Tuning a minibinder against the phosphocarrier protein HPr

An arginine stood out from one helix of HPr, its long, positively charged side chain bordering a hydrophobic patch of methionine, valine and leucine. This surface was the site for a helical minibinder of 92 residues. All structures and outcomes here were computed, with each verdict resting on a predicted interface rather than an experiment.

Target sequence: MISYKYVVSDKQGLHATNAMSLCRAASDYESSITLKGERKSADCKNVLALMSLGARQGECLELLVEGPDEDQAAGFLQGLMRTIL

Starting binder: SRIFLRALEDILRYSEAGDRRAARRALERAARRFRRIVRRLEAAGAEDEPEREALHVARKYAEALEVLVEELDRDPREHRRDVRLLVRDARQ

A model of the two together, with the target as the first chain:
């Protein structure tokens, strides 16, 4: 299991555009991928769940990755989050 | 919501048939419909928990549809993949 914490920098927070990008990337991996916010968690492979997380700029999110391809998934998703979130 | 899922299924059907114009029209109609729902709910006031949740959900649906409209011209493969993901998730 790999854990990565990231503070949201996007002024609009987690919204449809970046949620769809995360979901697309996460859906390519076999690993279980969860994004934990302050109040609830979301499966990164579920766009509607990600959007409902409601993370705002400045909020700390935790990416949890566990599975056969967890190293590849975590590495890519960490870079993606820094780019779009 | 059943209205959102039905719209997505129509859009997916057109997209998989390669009918980009029909897919775009269906997307734009759905986006306008949910924007109107959001405006009505905002105007009525979302005072209790179910009304606040309905407004939150409607806003997310409108936002997702607007992204799909943008994607259709920019990256049709990504658009079709995103529609499939949304259909899958809306069915759950």
């Amino acid at each position: 299991m790999i854990s990565y914490k990231y503070v949201v920098s996007d002024k609009q927070g987690l919204h449809a555009t970046n949620a769809m990008s995360l979901c697309r990337a996460a859906s390519d991996y076999e690993s279980s991928i969860t994004l934990k916010g302050e109040r609830k968690s979301a499966d990164c492979k579920n766009v509607l769940a990600l959007m409902s997380l409601g993370a705002r700029q400045g909020e700390c999110l935790e990416l949890l990755v566990e599975g056969p391809d967890e190293d590849q998934a975590a590495g890519f998703l960490q870079g993606l989050m820094r780019t779009i979130l | 919501s059943r209205i959102f899922l039905r719209a997505l299924e129509d859009i997916l059907r057109y997209s998989e048939a390669g009918d980009r114009r029909a897919a775009r029209r269906a997307l734009e109609r759905a986006a306008r419909r949910f924007r109107r729902i959001v405006r009505r709910l905002e105007a009525a006031g979302a005072e209790d928990e179910p009304e606040r949740e309905a407004l939150h959900v409607a806003r997310k649906y409108a936002e997702a549809l607007e992204v799909l409209v943008e994607e259709l011209d920019r990256d049709p493969r990504e658009h079709r993949r995103d529609v499939r993901l949304l259909v899958r998730d809306a069915r759950q």

The arginine was target R24, and at the start it formed salt bridges with binder E71, E78 and D82. The binder's third and fourth helices covered the patch of target A16, M20, V47, L48 and M51, and the fourth also reached the target loop holding K45 and N46. Each variant was made from the best binder so far, called the reference, and compared with it.

D89Q replaced a fourth-helix aspartate that lay against target N46 and L48 and hydrogen bonded to the backbone of V47. It was computed to be unfavorable. The glutamine bonded to target N46 and the K45 backbone instead, while binder R88 lost its own bond to K45. A short carboxylate probably suited the V47 backbone better than a longer amide.

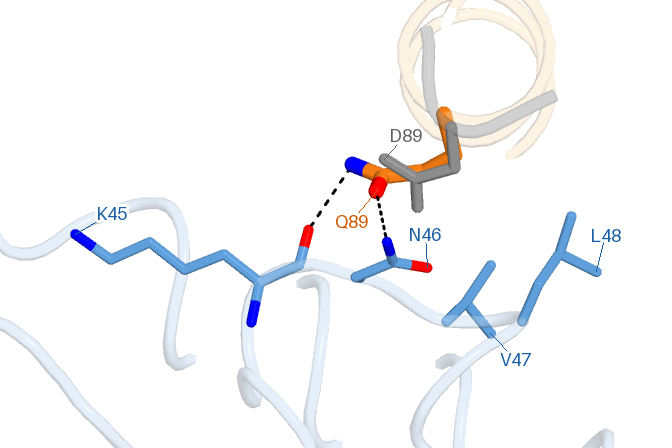
D89Q beside target K45, N46, V47 and L48, with the old side chain in gray, the new one in orange and target residues in blue. Only one of the repeated predictions is pictured each time, with dashes for its possible hydrogen bonds; some don't hold up in repeat predictions, and the text doesn't count them.

D73E/V83L changed a residue in each of the third and fourth helices, neither in steady contact with HPr. The pair gave a predicted gain and became the reference. Neither new side chain engaged the target, but binder K60 now reached target L48 and S52, and binder L86 met target M20. The helices may have settled differently, though neither mutation could be credited alone.

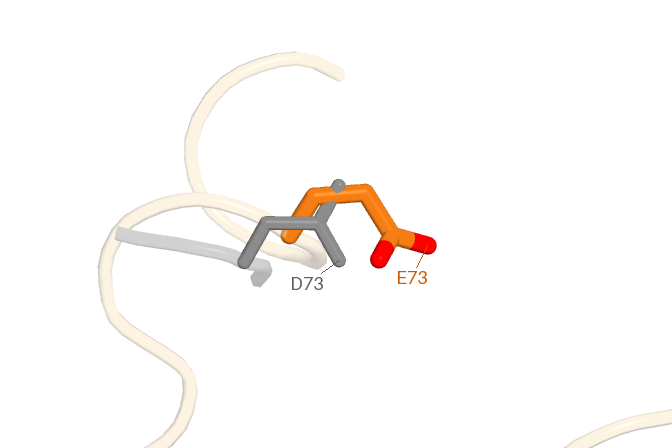
D73E, with no target residue near enough to be drawn.

A64M lengthened a third-helix alanine that only grazed target A16, M20 and M51. The prediction was essentially unchanged, and alanine stayed. Methionine rested on target A16, V47 and M51, but binder V67 and L86 lost contact with target M20, and L86 also with V47. New packing apparently just replaced old.

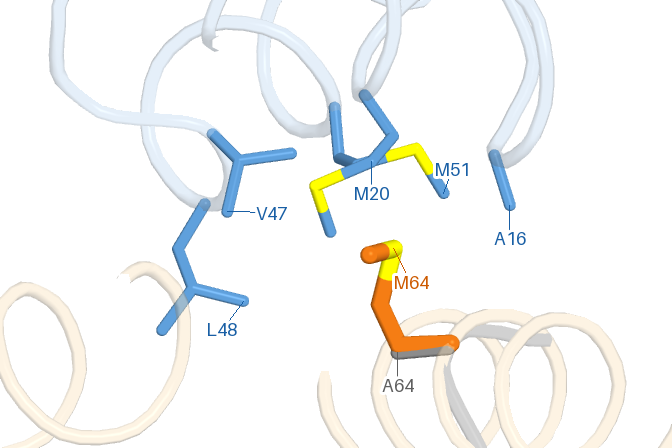
A64M among target A16, M20, V47, L48 and M51.

K60I removed a third-helix lysine that leaned on target L48 and M51 and hydrogen bonded to S52. This mutation was computed to be favorable and was carried forward. Isoleucine sat against target M51 and S52 without the hydrogen bond. A compact hydrophobic group plausibly suited the methionine better than a flexible, charged one.

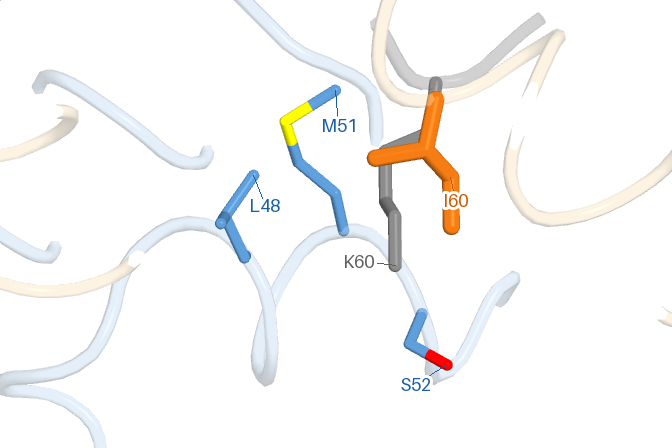
K60I with target L48, M51 and S52.

In R81I, the residue replaced was a fourth-helix arginine lying against target R24. A large predicted loss followed, and the binder could no longer be placed reliably. That left no contacts to interpret, although a hydrophobic side chain branched near the backbone may have suited neither the helix nor this polar edge of the site.

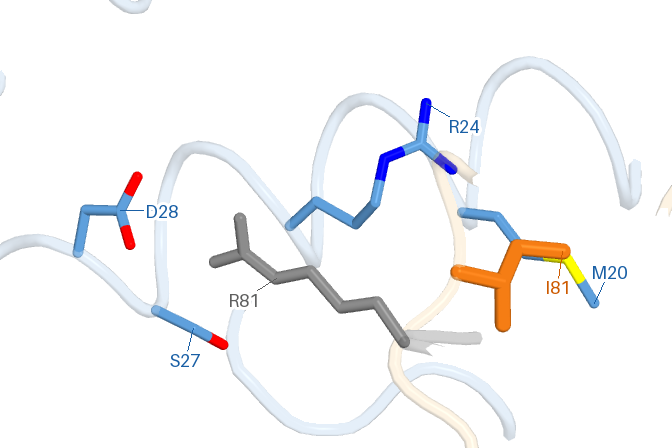
R81I laid onto the reference pose, near target M20, R24, S27 and D28.

E71T shortened a third-helix glutamate that by then only brushed target M20 and R24. The result was a predicted loss. Threonine made no steady contact with HPr. The glutamate may have attracted target R24 even without a close salt bridge, and threonine is also a poorer helix former.

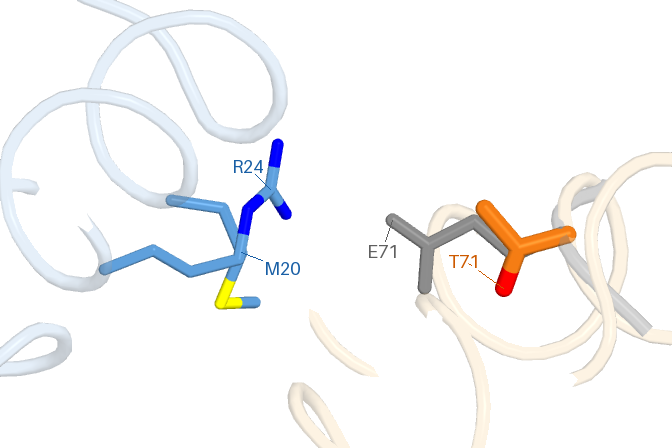
E71T near target M20 and R24.

A64F/L85E altered an alanine touching target M51 and a leucine resting on target C23 and R24. Together they were computed to be strongly unfavorable. Phenylalanine spread across the hydrophobic patch, but glutamate hardly reached the leucine's former partners, and binder E63, V67 and E78 each gave up some packing. Crowding at 64, lost hydrophobic cover at 85, or both could have been responsible.

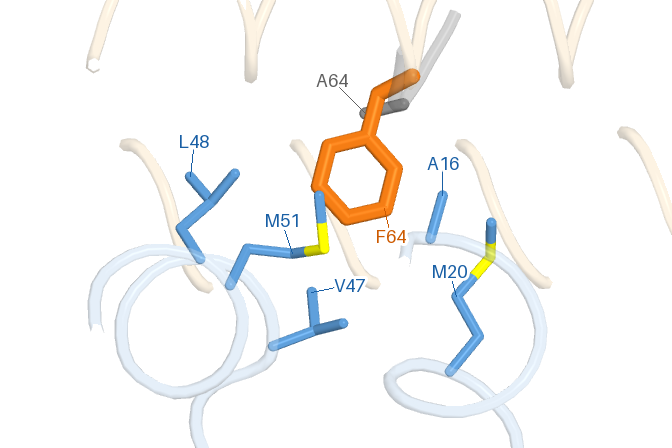
A64F among target A16, M20, V47, L48 and M51.

I60L exchanged the isoleucine on target M51 and S52 for its isomer. It came out as a predicted loss. Leucine touched the same residues, so the contacts did not explain the difference. The position of the branch may have affected how closely the surfaces fitted.

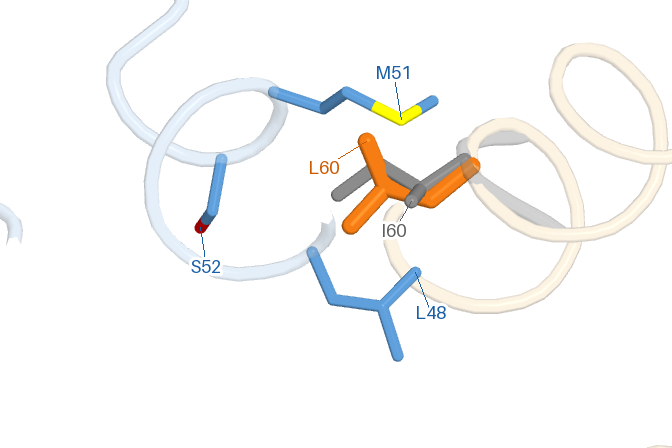
I60L with target L48, M51 and S52.

D89Y put an aromatic ring in place of the aspartate that nestled against target N46, V47 and L48 and bonded to the V47 backbone. The predicted loss was large. Tyrosine lay on target K45 and N46 and bonded to the K45 backbone, while binder R88 and Q92 lost their hydrogen bonds to that loop. Like glutamine, it seemed too long to preserve the arrangement around the aspartate.

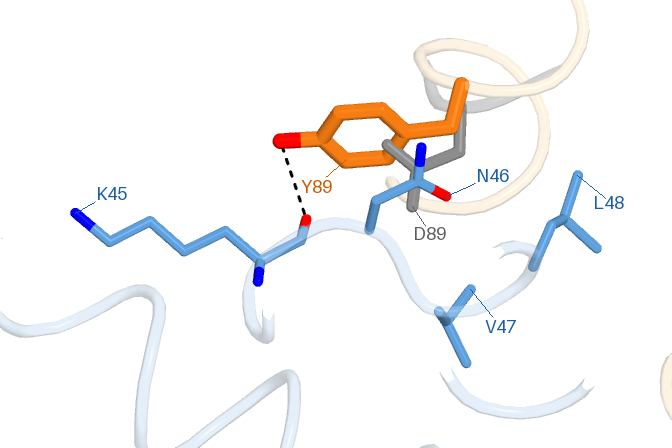
D89Y beside target K45, N46, V47 and L48.

L86S substituted serine for a fourth-helix leucine in contact with target M20, V47 and L48. This was computed to be highly unfavorable, and no dependable pose emerged. Leucine had bridged two target helices across the hydrophobic patch, a space that a small polar side chain presumably could not fill.

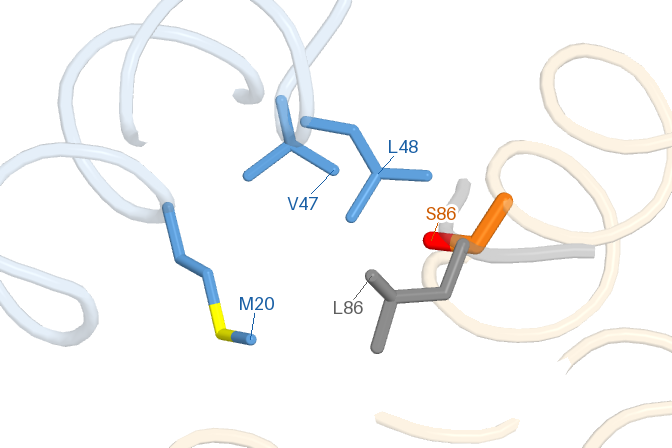
L86S laid onto the reference pose, with target M20, V47 and L48.

A64W/E78W introduced tryptophans at the alanine beside target M51 and at a glutamate salt bridged to target R24. The variant showed a large predicted loss. Binder W64 covered target A16, M20, V47 and M51 as binder V67 lost its hold on A16 and M20, and W78 found no steady partner. Either the bulk or the missing salt bridge could have mattered, since the two were not separated.

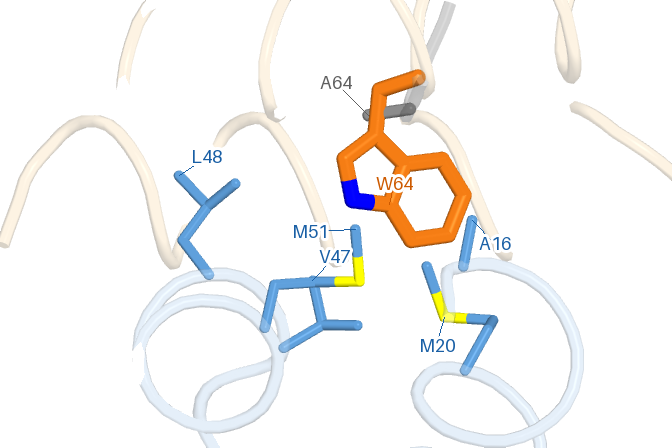
A64W among target A16, M20, V47, L48 and M51.

R81G stripped away the side chain that lay along target R24. It was computed to be unfavorable. Glycine had no steady contact, binder E78 lost its salt bridge to target R24, and binder Q92 lost its bond to target N46. A more flexible backbone may have loosened the fourth helix.

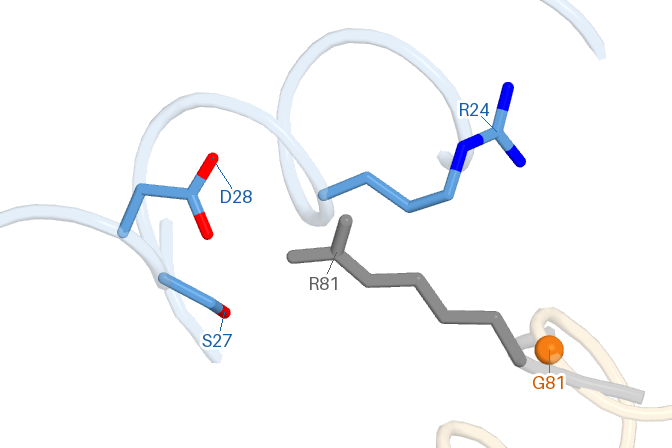
R81G near target R24, S27 and D28.

E63D/R88E changed two residues that hydrogen bonded to the target backbone, E63 at target A16 and R88 at target K45. The glutamate also lay against target A16 and M51. The combination produced a predicted loss. Binder D63 only skimmed those residues, E88 had no steady contact, and Q92 no longer bonded to target N46. Shorter reach at 63 and the missing donor at 88 were both plausible causes.

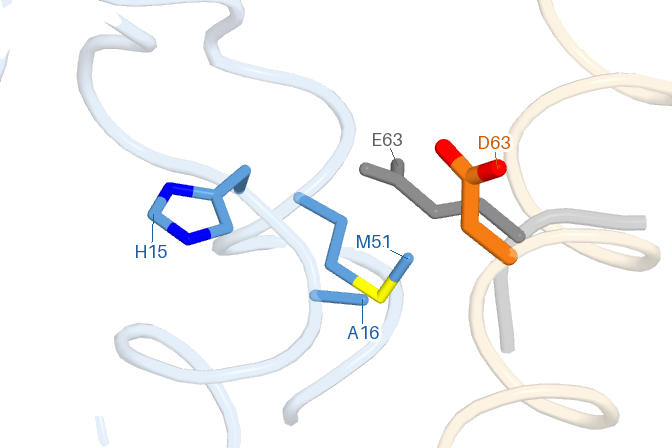
E63D with target H15, A16 and M51.

R81E reversed the charge of the binder arginine resting on target R24. A predicted gain made this the new reference. Glutamate kept the packing and added a salt bridge to target R24, joining binder E78 and D82. Turning a like-charge pairing into an attractive one probably helped, something neither isoleucine nor glycine could offer.

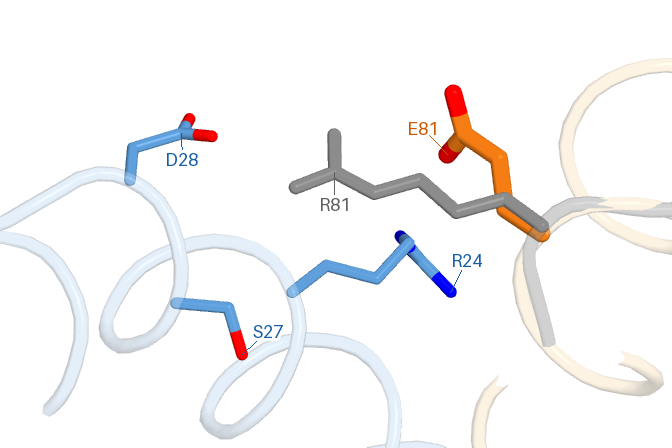
R81E near target R24, S27 and D28.

L85Y enlarged the leucine that covered target C23 and R24. It was computed to be strongly unfavorable. The binder adopted a different pose, with tyrosine against target L48 and A49 and hydrogen bonded to S52. The ring probably did not fit the leucine's space, so these contacts reflected a rearranged interface.

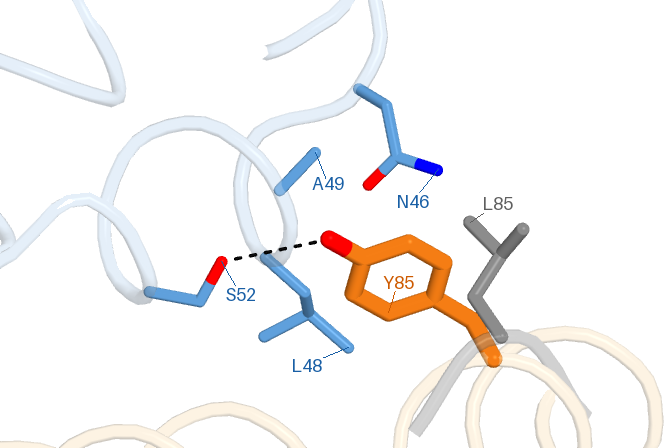
L85Y with the reference binder laid onto the new pose, near target N46, L48, A49 and S52.

D82E added a methylene to an aspartate that touched target M20 and formed a salt bridge with R24. The outcome was a large predicted loss. Glutamate kept both interactions and also lay against target R24, so the contacts offered no explanation. The extra length may have been hard to accommodate.

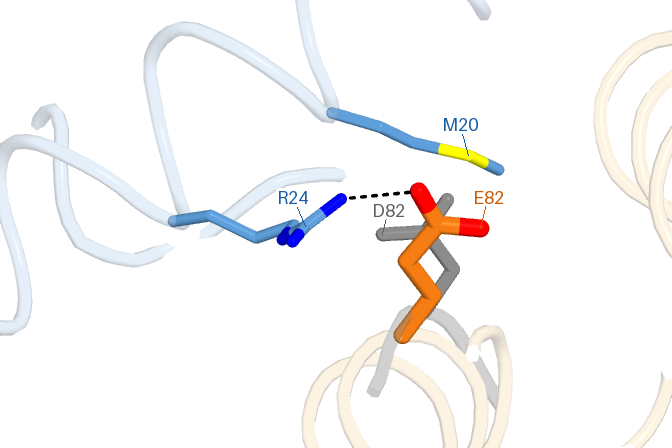
D82E with target M20 and R24.

A90P replaced an alanine late in the fourth helix that made only glancing contact with target L48. The mutation was computed to be very unfavorable, leaving the binder's placement uncertain. Proline lacks the amide hydrogen used in helical bonding, and it may have distorted the turn carrying binder R88 and D89.

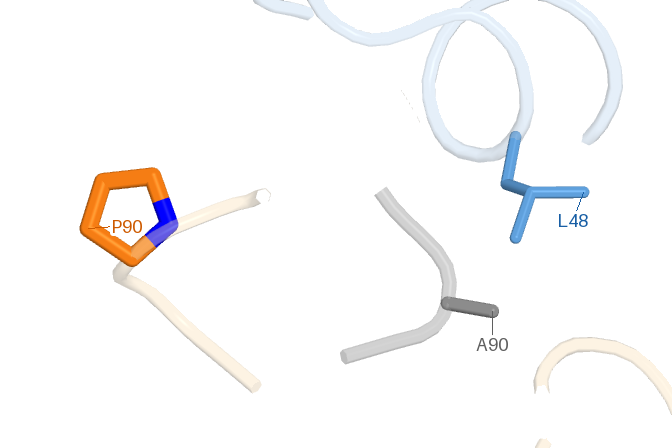
A90P laid onto the reference pose, beside target L48.

R88D exchanged the arginine bonded to the backbone of target K45 for a short acid. This brought a large predicted loss, with no trustworthy pose. Aspartate cannot donate a hydrogen bond to a backbone carbonyl, a likely part of the cost. Glutamate cannot either, yet E63D/R88E had suffered less, so length or helix preference may also have counted.

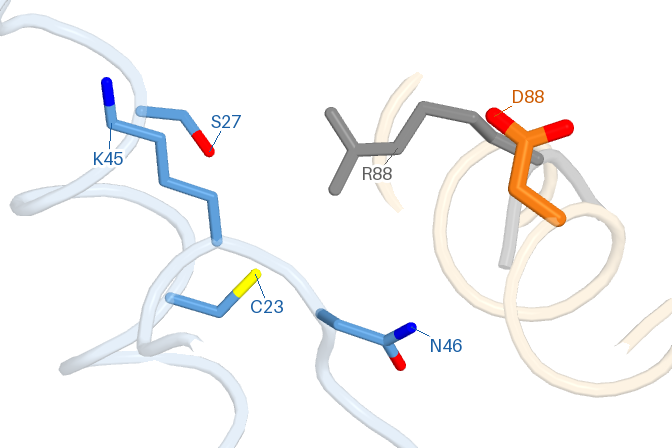
R88D laid onto the reference pose, with target C23, S27, K45 and N46.

I60Q placed a polar amide where isoleucine met target M51 and S52. It was computed to be strongly unfavorable. Glutamine still touched target M51 and bonded to its backbone, but binder A64 lost contact with that methionine and binder Q92 lost its bond to target N46. As with lysine, a hydrogen bond seemed a poor substitute for the fit of isoleucine.

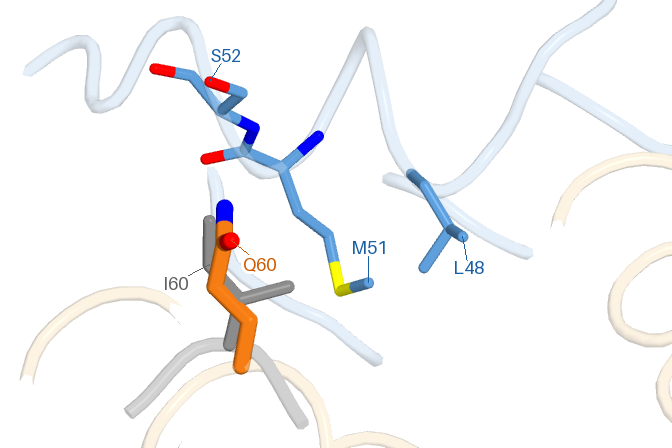
I60Q with target L48, M51 and S52.

The best design overall carried K60I/D73E/R81E/V83L. It showed a large predicted gain over the starting binder, and its interface was modelled with confidence.

Final binder: SRIFLRALEDILRYSEAGDRRAARRALERAARRFRRIVRRLEAAGAEDEPEREALHVARIYAEALEVLVEELERDPREHREDLRLLVRDARQ

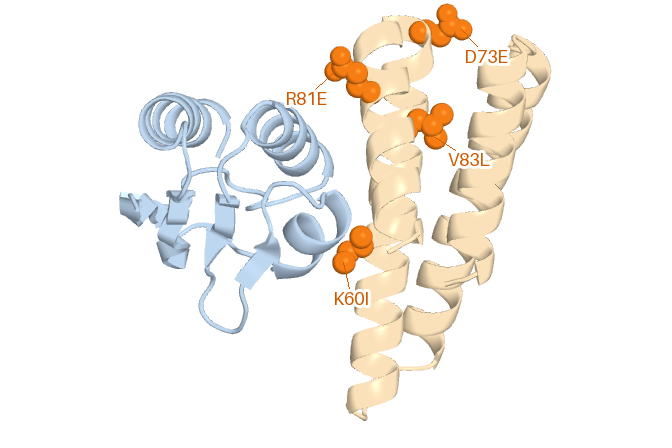
The whole final complex, with the target in pale blue, the binder in pale orange and the side chains that differ from the start as orange spheres.

Taken together, the predictions favored a binder that surrounded target R24 with acids and covered the neighboring patch with moderately sized hydrophobic side chains. On the binder, the charged part meant glutamates at 78 and 81, the shorter aspartate at 82, and glutamate retained nearby at 71. The hydrophobic part meant isoleucine at 60 against target M51, leucine at 85 on target C23 and R24, and leucine at 86 across target M20, V47 and L48. Binder V67 completed that surface, and alanine was sufficient at 64.

The favored designs also kept hydrogen bonds from binder E63, R88 and D89 to the target backbone at A16, K45 and V47, respectively. The predictions went against longer side chains at 82 and 89, polar ones at 60 and 86, an acid at 88, and glycine or proline where they were tried in the fourth helix. Every variant that added an aromatic ring gave a large predicted loss, although those at 64 and 78 came paired with other mutations. On this surface, new contacts tended to bring no predicted benefit when they displaced those of their neighbors.